User: The target is a LysR family transcriptional regulator from Hymenobacter.

Target sequence: MHISHLLRTDVSFRINGGLWVETTDAQRLIGVLRLDLLTHIQSLGSITKAAKQMGMSYKKAWELVSSLNALAARPLVMTTAGGRRGGGAEVTAEGQQLIQEFFTLQVRFEEFLRAEAARVL

Starting nanobody, numbered sequentially: QVQLQESGGGLVQAGGSLRLSCAASGIISSNIPLAWYRQTPGKQRERIAIINLVNIIWYVDSVKGRFTISRDDAKNTMYLQMNSLIPEDTAVYYCNLRYWTEDNKEDFWGRGTQVTVSS

The two are predicted to dock like this:
């Protein structure tokens, strides 16, 4: 235990942190918010419904989808015929792969933080 | 306002089964994987299972193969099927929902349900 002797024994501590993928010039591709948005879009078939479910403005949801697609080699989300109101949204196979891979990475990161807390604290 | 309520705990003999339920009320506007935790006296809560909206699942090794997490979206209910129970599974079981806003992360917890496995 490297720092436990520095801390009160009657207080519980944990290690916390954020995880995201970004470009080397710090443009964010995906973190937990964008992962959550993708999973809502996949589940609900609609950016509008996903935004409503998340308590997020429609404008914000569109900005996040646009930023995801702008950094992807192929679209991660596609809209269907009917536009915003009459059509839907689909998470592509590439988007589904990103959901799976980032979910796995996020879980591993959280388990790493828990294990380090047990060692250090 | 999100509220989580666990049910289905109780006393069971080793080798037996229980099914826990977690009912969510208040529509969750931010969706983050629903999870089960457990806690024994004197220890920290341990995350044991996660499921997201598209049914990607994770289990801690100690329950893998014995426990099954699932969800019923029509009922806003998550389940934990616990089979082949052993006395070491004795704990208070909590459901958890992680809620994300643009600015913050919040966890919502149920009150817990006691599971006691007798030898």

Advisor: All structures and outcomes here are computed, with each verdict resting on a predicted interface rather than an assay.

User: What do I56V, W58Y and K105R do to the nanobody?

Advisor: They are predicted to destabilize the complex severely. In the parent, CDR2's Ile56 lies against target Ile99, Gln100 and Phe103, Trp58 covers target Val107 and Glu111, and CDR3's Lys105 sits near the like-charged target Arg14. The mutant has no reliable placement, so its contacts cannot explain the loss.

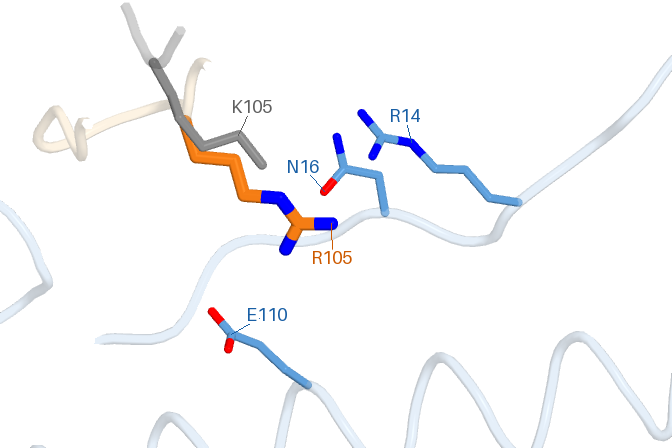
K105R with the mutant laid onto the parent's pose, showing the old side chain in gray, the new in orange, and target Arg14, Asn16 and Glu110 in blue. Throughout, dashed lines are the polar contacts of just the one model drawn; the text follows the consensus of the predictions, so the two can differ.

User: What about I32P with W100I?

Advisor: This mutant scores above the parent and replaces it. CDR1's Ile32 only grazes target Asp36, and proline makes no steady contact. In CDR3, Ile100 keeps tryptophan's contact with target Val32, so a smaller hydrophobe seems sufficient. Binder Lys105 gains a hydrogen bond to the target's Gly17 backbone, though neither substitution can be credited alone.

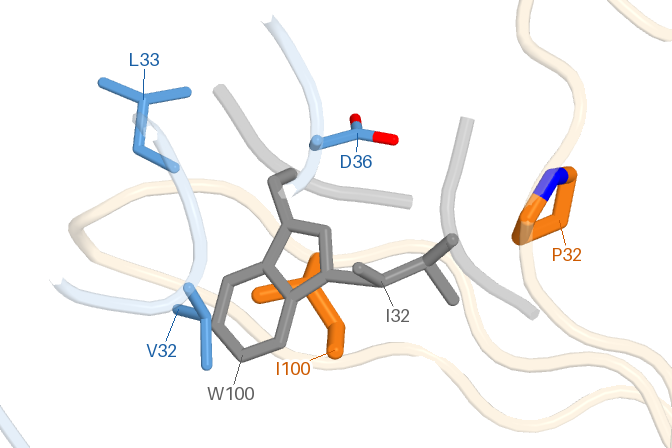
W100I and I32P with target Val32, Leu33 and Asp36.

User: And L53F with R98Q?

Advisor: The pair is predicted to be harmful. CDR2's Leu53 rests on target His40 and Ser43, and phenylalanine adds Thr39. In CDR3, Gln98 removes a like-charge approach to target Arg14 but only brushes Glu110. Binder Glu102 and Lys105 lose their contacts with target Leu33 and Gly17, which may outweigh the gains.

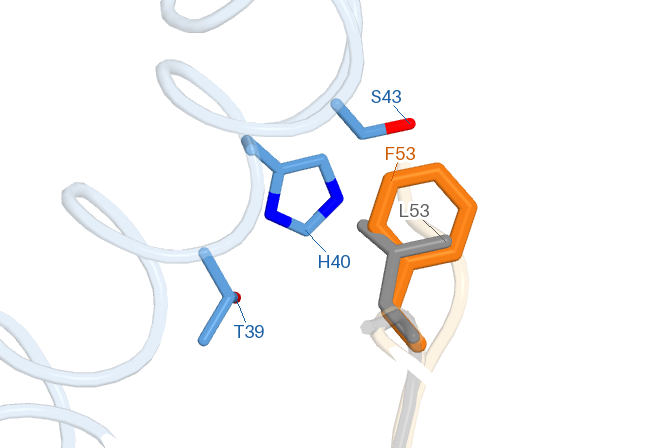
L53F with target Thr39, His40 and Ser43.

User: How do S30W and P33D fare in CDR1?

Advisor: They are inferior by the score. Both original residues touch the target only lightly. Trp30 now lies against target Leu35, Asp36 and Phe103, and Asp33 forms a salt bridge with target Arg14. But the pose shifts and binder Val54 leaves target Thr39, so the new contacts may come at the expense of the existing fit.

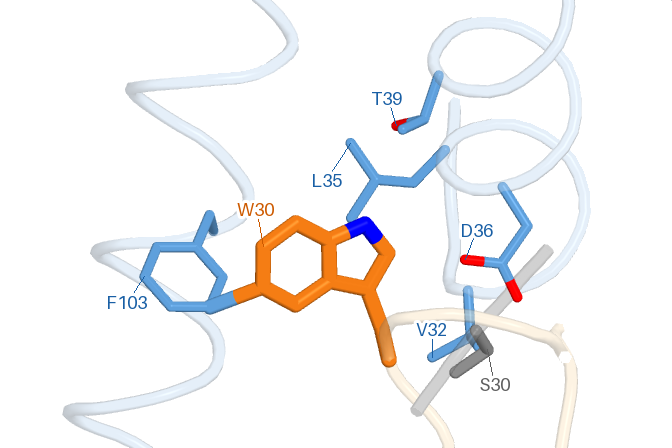
S30W with target Val32, Leu35, Asp36, Thr39 and Phe103, the old binder laid onto the new pose.

User: What happens with S29L and L53P?

Advisor: The mutant scores below the parent. Leu29 in CDR1 gives up serine's faint contact with target Gln53 and Met54. Pro53 only skims target Thr39 and Ser43, whereas leucine sits firmly against His40 and Ser43. Proline's short, rigid ring probably fills this site poorly.

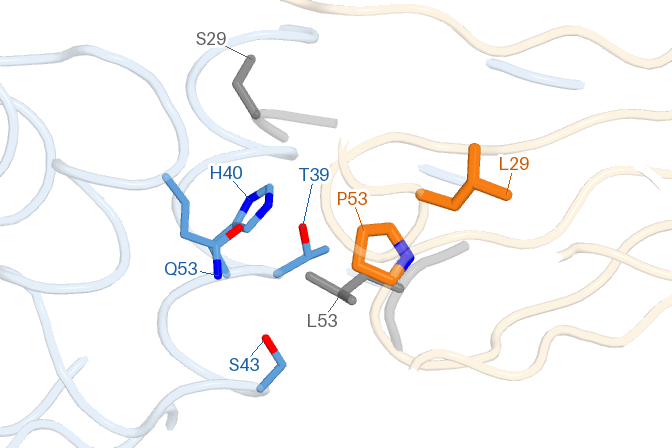
L53P and S29L with target Thr39, His40, Ser43 and Gln53.

User: And W58Y with E102I?

Advisor: They are predicted to be tolerated, with no real change, so the parent stays. Tyr58 keeps target Val107 and trades Glu111 for Arg108, suggesting that either aromatic ring can cover this patch. In CDR3, Ile102 meets target Leu33 just as glutamate does.

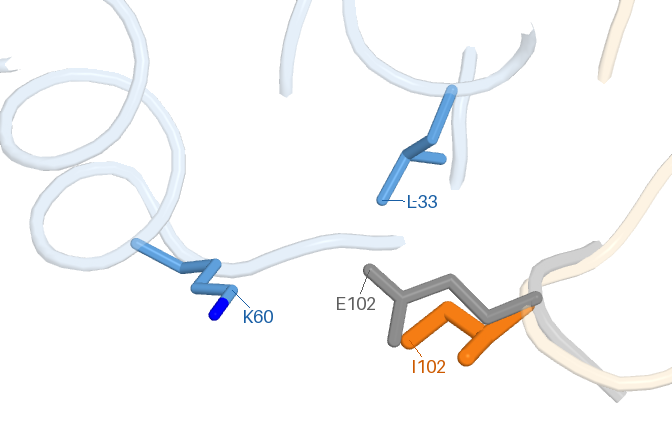
E102I with target Leu33 and Lys60.

User: What do S30R and P33E do?

Advisor: They are predicted to be very damaging. Arg30 only grazes target His40, and Glu33 loses proline's light touch on target Phe103. The pose shifts, and binder Asn52 also leaves Phe103. As with S30W and P33D, a large residue at 30 with an acid at 33 seems to unseat the nanobody.

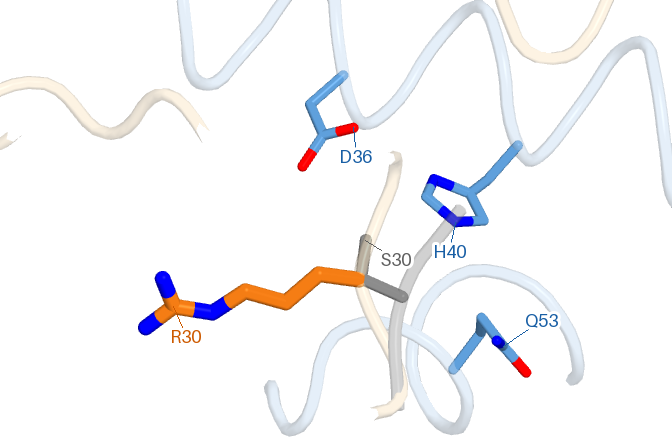
S30R with target Asp36, His40 and Gln53.

User: How about S29T, L53F and I56L?

Advisor: This mutant is inferior by the score. Thr29 stays marginal beside target Gln53, Phe53 again adds target Thr39, and Leu56 keeps all of isoleucine's partners. However, CDR2's Ile50 loses target Phe103, perhaps because the reshaped side chains alter how the loop sits.

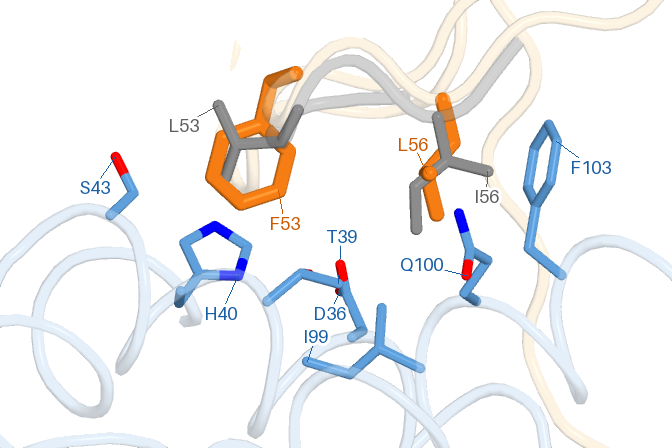
I56L and L53F with target Asp36, Thr39, His40, Ser43, Ile99, Gln100 and Phe103.

User: And N31V with K105R?

Advisor: The pair is predicted to be harmless but no better, and is not kept. In CDR1, Val31 retains asparagine's slight contact with target Gln53 but not His40. Arg105 exchanges lysine's hydrogen bonds to target Asn16 and Gly17 for a salt bridge with Glu110, apparently an even trade.

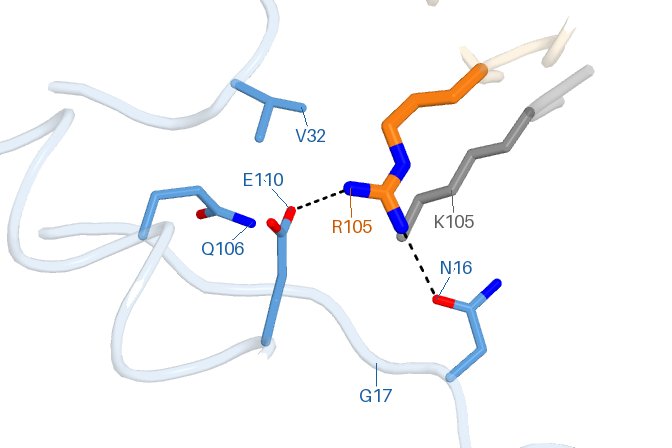
K105R with target Asn16, Gly17, Val32, Gln106 and Glu110.

User: What about N31S and I50K?

Advisor: They score far below the parent, and no trustworthy pose emerges. Asn31 has only light contacts to lose, but Ile50 lies against target Phe103. Placing a charge on that hydrophobic surface is the likelier cause, though it is not isolated.

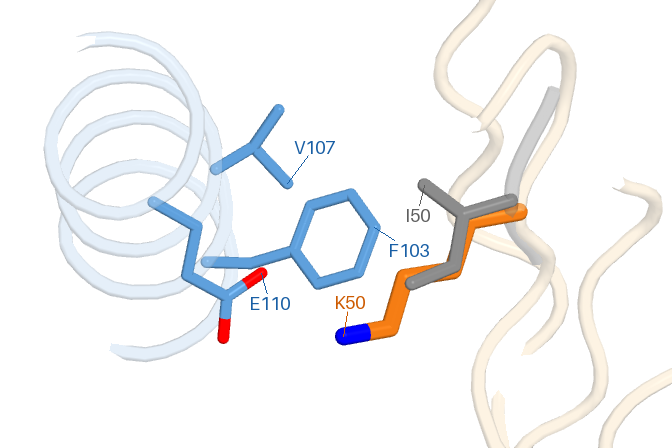
I50K with target Phe103, Val107 and Glu110.

User: How do S29A, S30N and I50T compare?

Advisor: They score level with the parent, which stays. Ala29 loses serine's faint contacts, while Asn30 settles against target Gln53. Thr50 still meets target Phe103, plausibly because it is uncharged and branched like isoleucine.

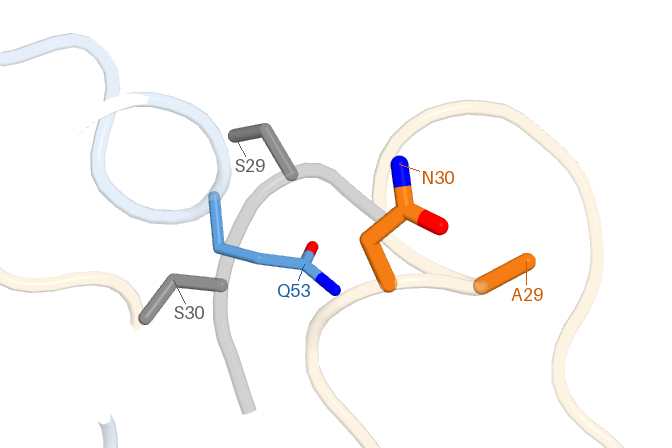
S30N and S29A with target Gln53, the old binder laid onto the new pose.

User: And N31V, N52P and D107N?

Advisor: These are predicted to destabilize the complex greatly, leaving no dependable pose. In the parent, CDR2's Asn52 contacts target Phe103 and CDR3's Asp107 forms a salt bridge with target Arg14. Since N31V is tolerated alongside K105R, suspicion falls on proline distorting CDR2, the lost charge, or both.

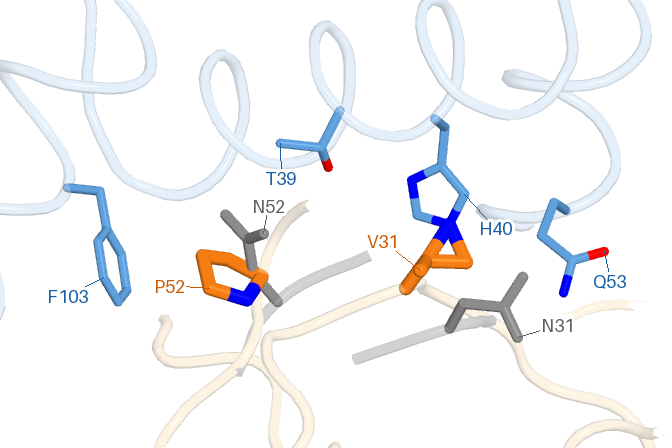
N31V and N52P with target Thr39, His40, Gln53 and Phe103.

User: What do I50V, I56T and I100V do?

Advisor: Together they are predicted to be harmful. Val50 and Val100 keep target Phe103 and Val32 respectively, but Thr56 loses target Ile99 while holding Gln100 and Phe103. Every side chain shrinks, which probably leaves less hydrophobic surface buried.

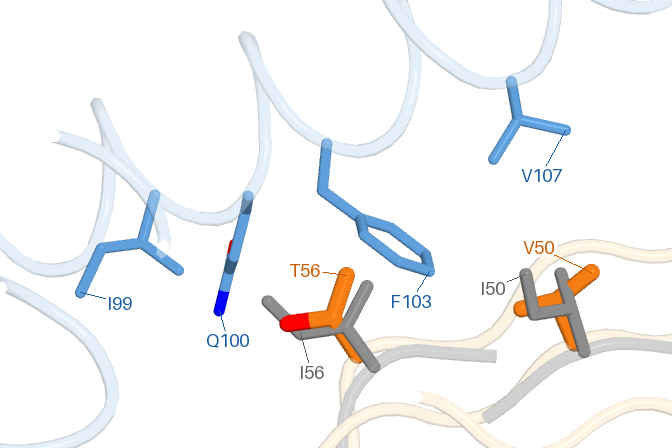
I56T and I50V with target Ile99, Gln100, Phe103 and Val107.

User: What about N31H, E102I and K105R?

Advisor: They are predicted to be advantageous, and this mutant becomes the parent. His31, like asparagine, brushes target His40 and Gln53. Ile102 keeps target Leu33 and adds Lys60, while Arg105 loses lysine's hydrogen bonds. Binder Ser30 and Tyr99 gain hydrogen bonds to target Gln53. E102I and K105R each appear in neutral mutants, so the benefit may come from histidine or from the combination.

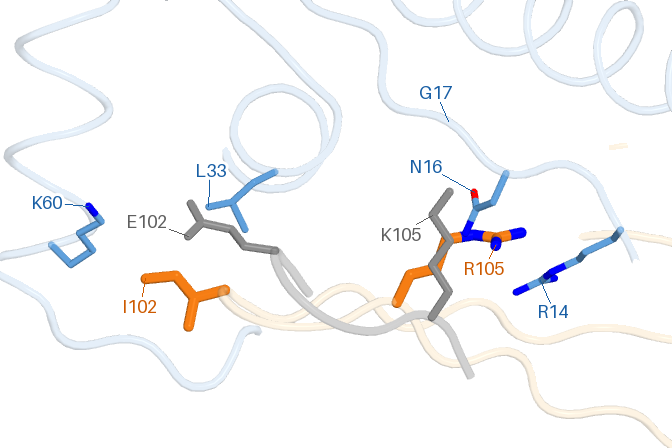
E102I and K105R with target Arg14, Asn16, Gly17, Leu33 and Lys60.

User: And I56E with R105Q?

Advisor: The mutant is far inferior by the score. Glu56 keeps target Gln100 and Phe103 but loses Ile99. Gln105 grazes target Arg14, where arginine has no steady contact. A carboxylate in the hydrophobic site at 56 is the more plausible cause.

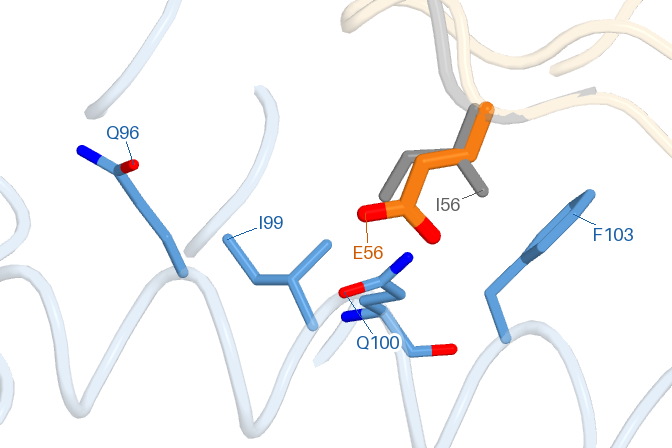
I56E with target Gln96, Ile99, Gln100 and Phe103.

User: How do I28D and Y99I fare?

Advisor: They are predicted to be helpful and are carried forward. In CDR1, Asp28 lightly touches target Gln53, where isoleucine has no steady contact. In CDR3, Ile99 gives up tyrosine's hydrogen bond to the Gln53 backbone, but binder His31 now bonds to both that backbone and its side chain. The gain may therefore be indirect, through a better seated CDR1.

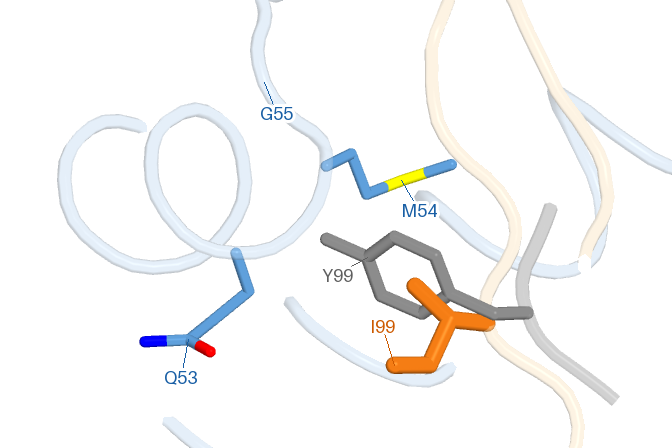
Y99I with target Gln53, Met54 and Gly55.

User: Which design is best overall, and what does this target want?

Advisor: That last mutant is best, scoring far above the start with a confidently predicted interface. It carries I28D, N31H, I32P, Y99I, W100I, E102I and K105R.

Final sequence: QVQLQESGGGLVQAGGSLRLSCAASGIDSSHPPLAWYRQTPGKQRERIAIINLVNIIWYVDSVKGRFTISRDDAKNTMYLQMNSLIPEDTAVYYCNLRIITIDNREDFWGRGTQVTVSS

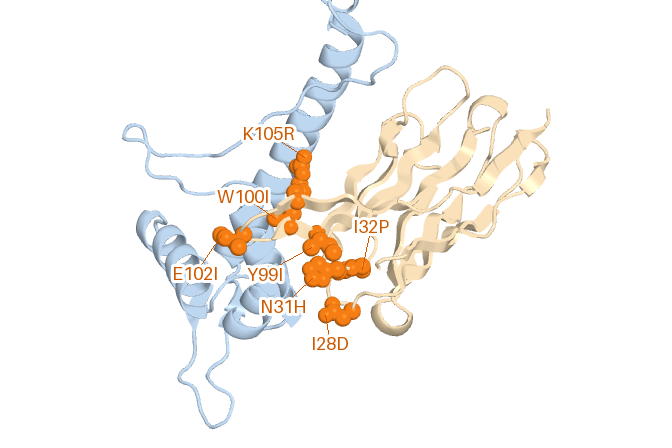
The final complex, with the target pale blue, the binder pale orange and side chains that differ from the start as orange spheres.

The predictions favor a hydrophobic CDR2 against the target's helices: Ile50 and Ile56 around target Phe103, an aromatic residue at 58 over target Val107, and Leu53 and Val54 along target Thr39 to Gln42. Binder Arg47 and Arg98 supply positive charge for target Glu110, with Arg47 also reaching Glu111.

In CDR1, they favor a small polar residue at 30 and a hydrogen-bonding His31 beside target Gln53. In CDR3, Ile100 meets target Leu33 and Asp36, Thr101 meets Met54, and Ile102 lies against Met56 and Lys60 while pairing its backbone with that of Met54.

Although every substitution is judged in combination, the predictions argue against charge at binder positions 50 and 56, a smaller side chain at 56, proline at 52 or 53, phenylalanine at 53, and a bulky residue at 30 paired with an acid at 33.